# A nanobody against an Erysipelotrichaceae NDRG family protein

## The target and its site

The target is an NDRG family protein from Erysipelotrichaceae, possibly a single domain of it. The site is mostly helical, mixing acidic residues (D24, D31, D73, D106, D109) with nonpolar ones (W72, I77, I107, I113). Loops contribute W17, Y18, Y78 and E79.

Target sequence: MSSNLKNKIKLYFDQNWYDETIPDEVRERYDDEFESIIKEYKWNNVYPVLKDILINDCNDEASIVNWCHHFWDYALIYEYKVPNPEMLVAYLYSKVDIVNNSDAFDILDTIAISVLPINLMETPCYAANADPKIQHRIEDLKSGKIQF

Starting nanobody: QVQLQESGGGLVQAGGSLRLSCAASGRVPDIYTFGWFRKAPGKEREFVAAINRSGGSTYYADSVKGRFAFSRDNAKNTVYLQMNSLKPEDTAVYYCVASFILTRKIKHANAYAYWGQGTQVTVSS

Numbering is sequential along each chain, not by an antibody scheme. All structures and binding outcomes here are computed, not measured.

The 125-residue nanobody initially meets the target almost entirely through CDR3. Each step modifies the template, meaning the best design so far, and is compared with it. Substitutions are always in the binder.

## CDR3 and the acidic patches

Step 1. As a variant of the starting template, K105R with A111S is a weaker predicted binder. In the template, K105 forms a salt bridge with target D31 and rests against D73 and I77, while A111 grazes W72 and I77. The variant has no reliable pose, so contacts cannot explain the loss, even though the positive charge is kept.

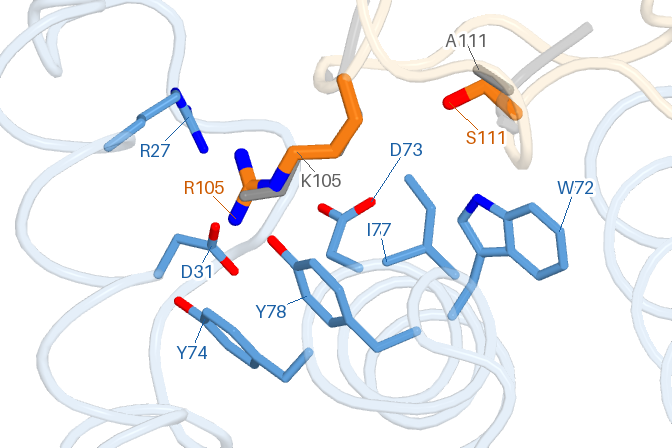
K105R and A111S near target D31, W72, D73 and I77, with old side chains gray, new ones orange and target residues blue. Each close-up shows one of several predicted models, with close polar atoms joined by dashes; only those that persist from model to model count as bonds in the text.

Step 2. Modeling suggests that, upon R104K and H108E, the binder loses affinity. R104 lies against target W17 and hydrogen-bonds to its backbone, but also sits near the like charge of target R27. H108 leans on target I77. The variant's placement is uncertain, and either substitution could be responsible.

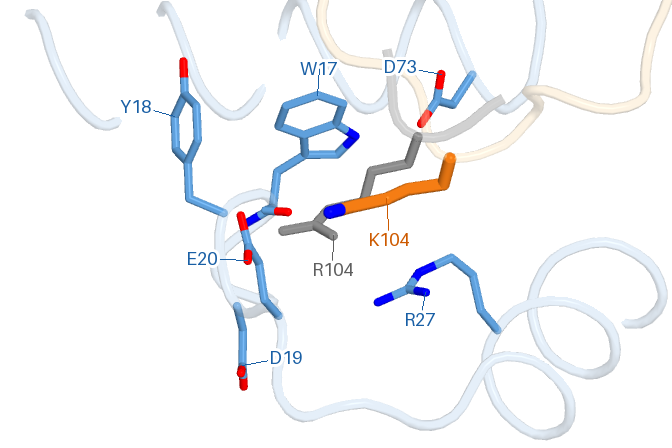
R104K near target W17, Y18 and R27.

Step 3. Predicted affinity after F100R and A113R: improved. F100 only brushes target D106 and D109, and A113 has no stable contact. R100 now forms salt bridges with both aspartates and lies against target F105, while R113 pairs with D109 and rests on I113. Binder K105 also gains a hydrogen bond to target Y78. Positive charge appears to suit this acidic patch, though the credit cannot be divided. Both arginines enter the template.

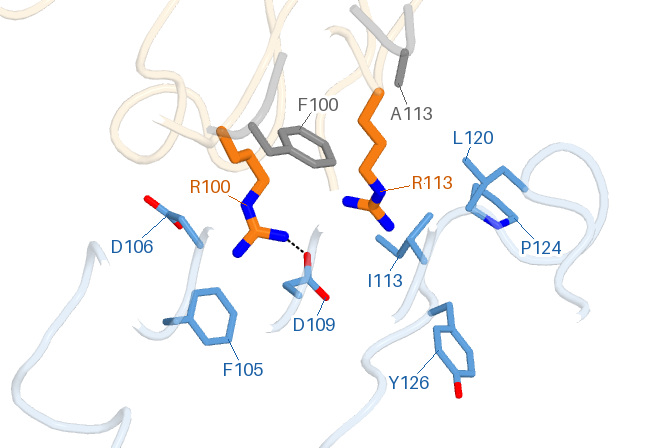
F100R and A113R with target F105, D106, D109 and I113.

Step 4. With K105Y and A111L, binding drops sharply, per the model. Tyrosine cannot reproduce the lysine's salt bridge to target D31, and leucine adds bulk beside W72 and I77. Either could disturb the fit, but no dependable pose emerges to show how.

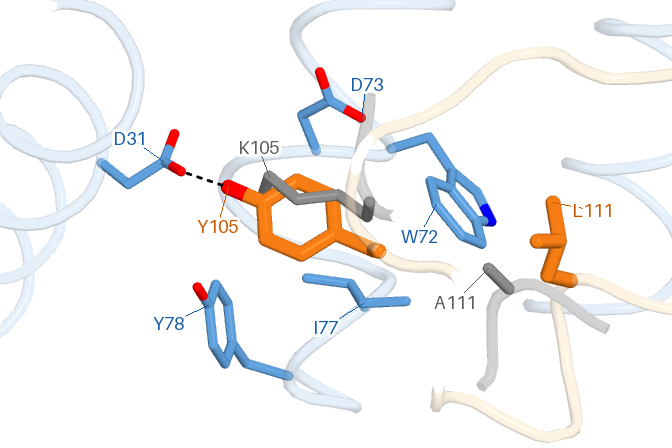
K105Y and A111L near target D31, W72, D73, I77 and Y78.

Step 5. Against the template, R104D with A111L likely ties on binding. D104 gives up the contacts with target W17 and trades repulsion from R27 for repulsion from D73. L111 settles against target W72. As the pose shifts, binder T103 engages W72 and D73 and framework Y95 reaches target M121, while the R100 bridge to D109 and the L102 contact with W17 disappear. Gains and losses seem to cancel, and the template stays. Since A111L is tolerated here, K105Y is the likelier cause of the loss in step 4.

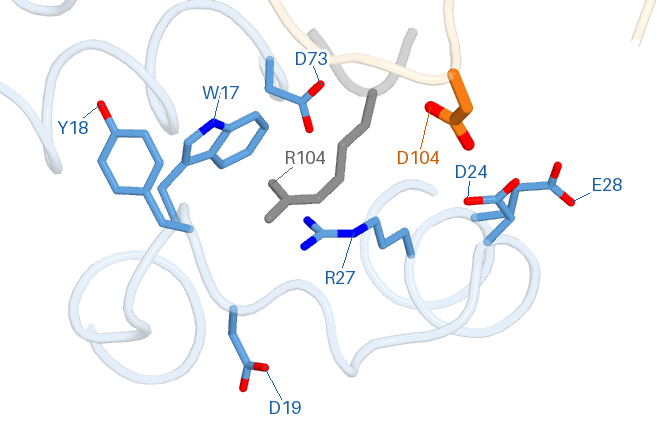
R104D near target W17, R27 and D73.

Step 6. The variant carrying R100F and N110W is predicted to be a much weaker binder. It removes the charge facing target D106 and D109, along with the asparagine that hydrogen-bonds to E79 and the backbone of I77. No trustworthy pose is found, and the two effects cannot be separated.

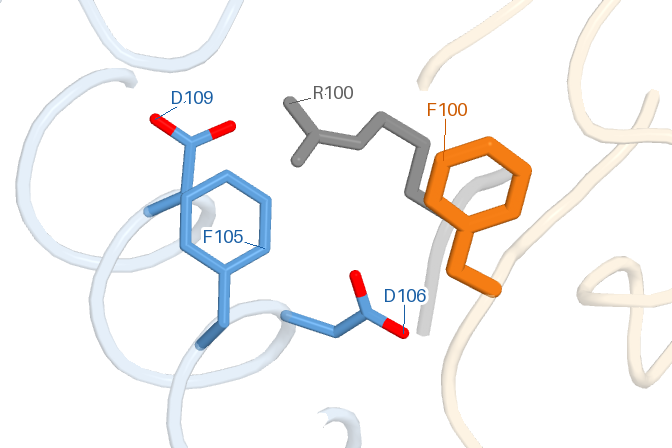
R100F beside target F105, D106 and D109.

## Positions 100 to 106

Step 7. Modeling suggests that the binder retains its affinity upon I101V. Isoleucine touches target W72, D106 and T110, and the shorter valine keeps all but W72. The hydrogen bond from binder K105 to target Y78 also goes. A slightly smaller nonpolar side chain seems adequate, but the template keeps I101.

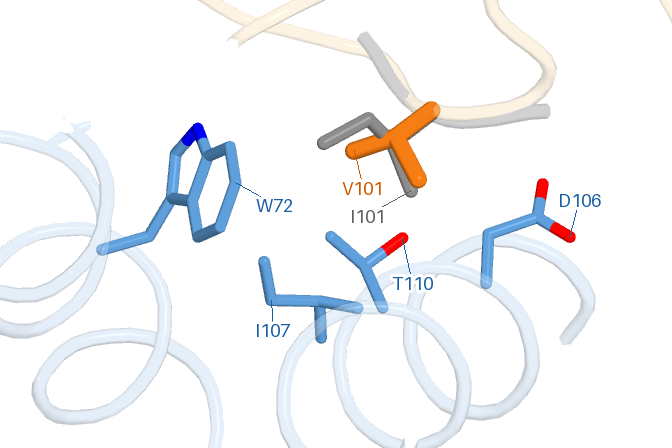
I101V among target W72, D106, I107 and T110.

Step 8. Predicted affinity after R100L: essentially unchanged. Leucine rests on target D106 without the arginine's salt bridges. The pose moves, binder R104 leaves target W17, and the binder's own R27, in CDR1, pairs with D106. This replacement bridge may compensate, so the charge at position 100 looks dispensable. R100 stays.

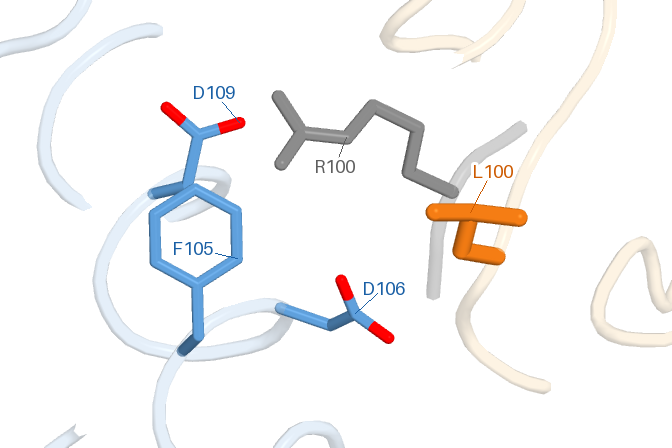
R100L with target F105, D106 and D109.

Step 9. With K105L, modeled binding drops. Leucine keeps nonpolar contact with target D73 and I77 and adds L76, but loses the salt bridge to D31 and the hydrogen bonds to Y78 and the D73 backbone. Binder R104 takes over D31 in a shifted pose, giving up its bond to the W17 backbone. This single substitution suggests that packing cannot replace the lysine's charged tip.

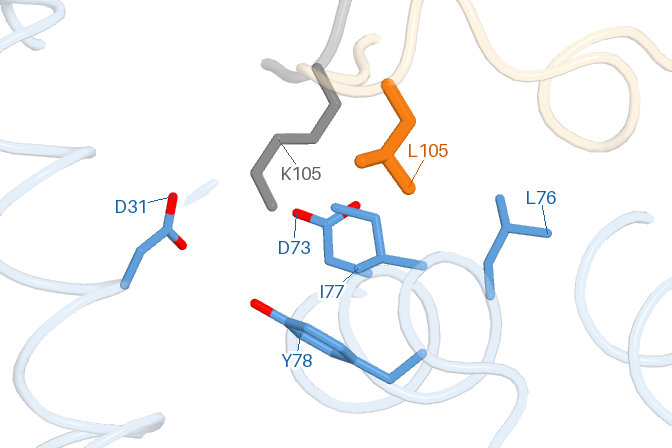
K105L among target D31, D73, L76, I77 and Y78.

Step 10. Against the template, R104M with I106V likely wins on binding. Methionine lies along target D24 and R27 without the arginine's charge repulsion. Position 106 of the binder has no stable contact before or after. The pose adjusts so that the L102 backbone hydrogen-bonds to target W17, while T103 rests on W72 and bonds to D73. The R100 bridge to D109 and the K105 bond to Y78 are lost.

A neutral side chain plausibly suits a spot where both arginine and aspartate meet like charges, although I106V could contribute by shaping the loop. Both substitutions are carried forward.

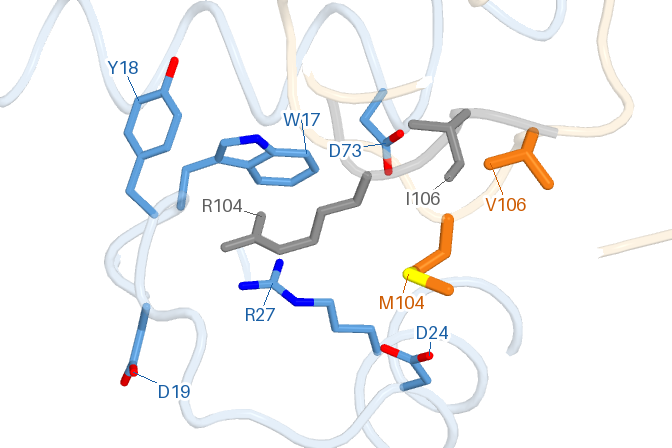
R104M and I106V, with target W17, D24, R27 and D73.

Step 11. The L102S variant is an equally effective binder in the prediction. L102 holds target W17 through a backbone hydrogen bond, whereas serine only skims W17 and W72. The tie suggests that the leucine side chain adds little. The template is unchanged.

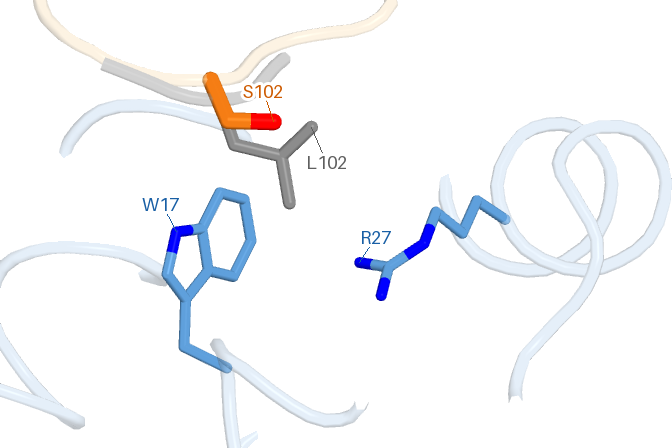
L102S near target W17 and R27.

## The surfaces around W17 and I77

Step 12. Modeling suggests that affinity falls upon S57Y and N110G. In CDR2, S57 hydrogen-bonds to target D24, while tyrosine finds no lasting partner. Glycine gives up the N110 bonds to E79 and the I77 backbone, leaving only faint contact with W72 and I77. The L102 bond to W17 also disappears. Both substitutions remove polar contacts, so either may matter.

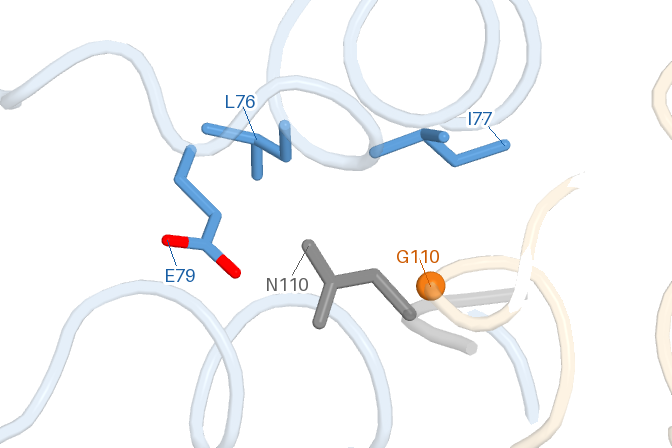
N110G beside target L76, I77 and E79.

Step 13. Predicted affinity after L102W and K105F: greatly reduced. W102 lies against target Y18 and R27 but loses the backbone bond to W17. F105 contacts target F34, D73, L76 and I77, in place of a lysine that in this template bridges D31 and D73. The pose shifts, pulling M104 off D24 and R27 and H108 off I77. Aromatic packing seems a poor trade for the polar contacts, consistent with step 9, though L102W may share the blame.

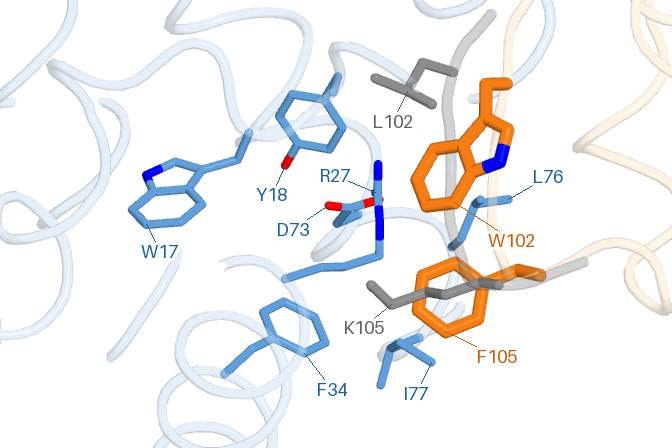
K105F and L102W with target W17, Y18, R27, F34, D73 and I77.

Step 14. With H108L, binding rises, per the model. Histidine and leucine both lie against target I77 and Y78, so the contacts alone do not explain the gain. Leucine probably matches this nonpolar surface better and costs less to remove from water. H108L joins the template.

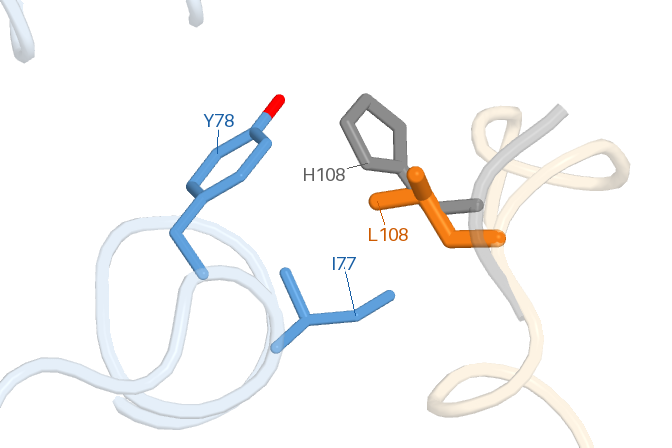
H108L against target I77 and Y78.

Step 15. Against the template, T103L likely loses on binding by a wide margin. Threonine rests on target W72 and hydrogen-bonds to D73, while leucine holds neither. Binder N110 also lets go of I77, and M104 moves from D24 toward W17. The small hydroxyl-bearing residue appears to help seat the whole loop.

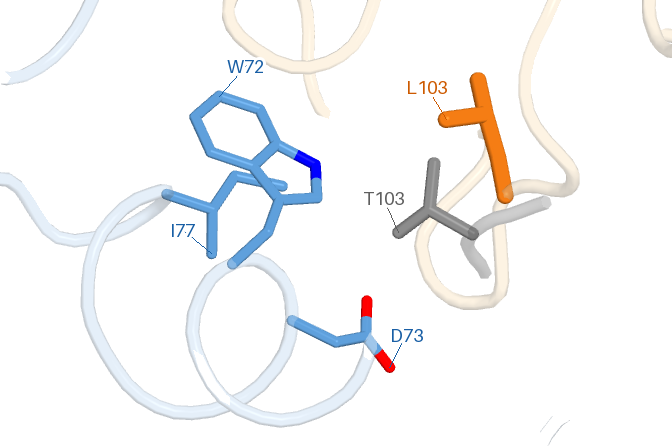
T103L near target W72, D73 and I77.

Step 16. The N110K variant is a far weaker predicted binder. Asparagine hydrogen-bonds to target E79 and the I77 backbone. Lysine instead bonds to the L76 backbone and lies along I77, E79 and S114, forming no salt bridge despite the nearby glutamate. The short amide's geometry probably matters more here than opposite charge.

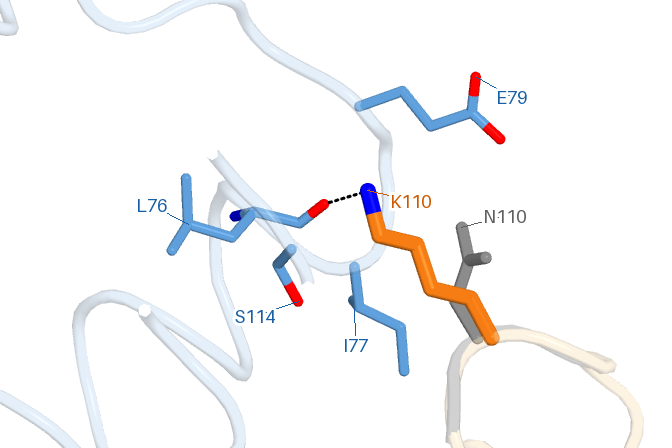
N110K among target L76, I77, E79 and S114.

Step 17. Modeling suggests a large loss of affinity upon L102R and M104L. R102 touches target W17 but loses the backbone bond and brings positive charge close to target R27. L104 fails to keep the methionine's contacts with D24 and R27. The bonds from binder T103 and the salt bridge from K105 to D73 go too. Repulsion and the branched leucine's shorter reach are both plausible causes.

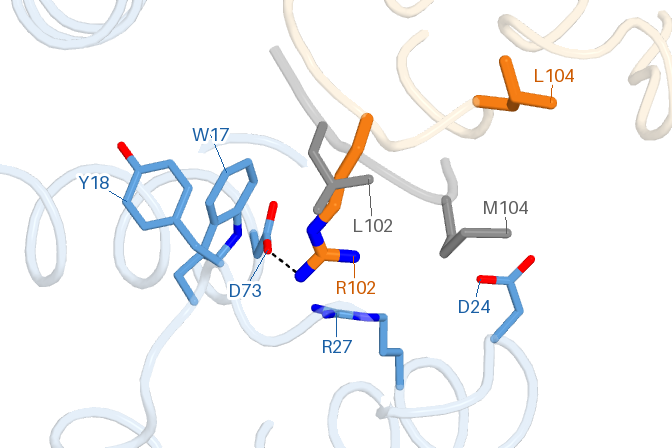
L102R and M104L near target W17, Y18, D24, R27 and D73.

## The resulting complex

The best design is the template from step 14, carrying F100R, R104M, I106V, H108L and A113R. It is predicted to bind far better than the starting nanobody, and its modeled interface is confident.

Final sequence: QVQLQESGGGLVQAGGSLRLSCAASGRVPDIYTFGWFRKAPGKEREFVAAINRSGGSTYYADSVKGRFAFSRDNAKNTVYLQMNSLKPEDTAVYYCVASRILTMKVKLANAYRYWGQGTQVTVSS

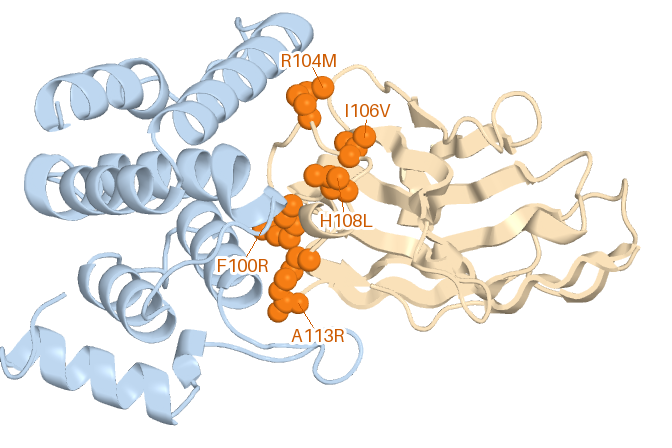
The whole final complex, with the target pale blue, the binder pale orange and side chains that differ from the start as orange spheres.

## What this target wants

The predictions favor a CDR3 with precisely placed polar anchors. These are lysine at 105 for target D31 and D73, threonine at 103 for W72 and D73, and asparagine at 110 for E79 and the I77 backbone. Every variant replacing one of them is predicted to bind worse, and single substitutions support each.

Around these anchors, the models favor leucine at 108 against target I77 and Y78, and a neutral, flexible methionine at 104 along D24 and R27. Position 101 accepts isoleucine or valine. Position 102 reaches W17 through its backbone and tolerates serine.

The target's D106 and D109 patch favors positive partners, supplied by binder R27, R100 and R113, although R100 can give way to leucine.

The predictions argue against nonpolar replacements at 103 or 105, against lysine at 110, and, less firmly, against bulky residues at 102 or positive charge beside target R27. Extra packing does not appear to repay the loss of a well-placed polar anchor.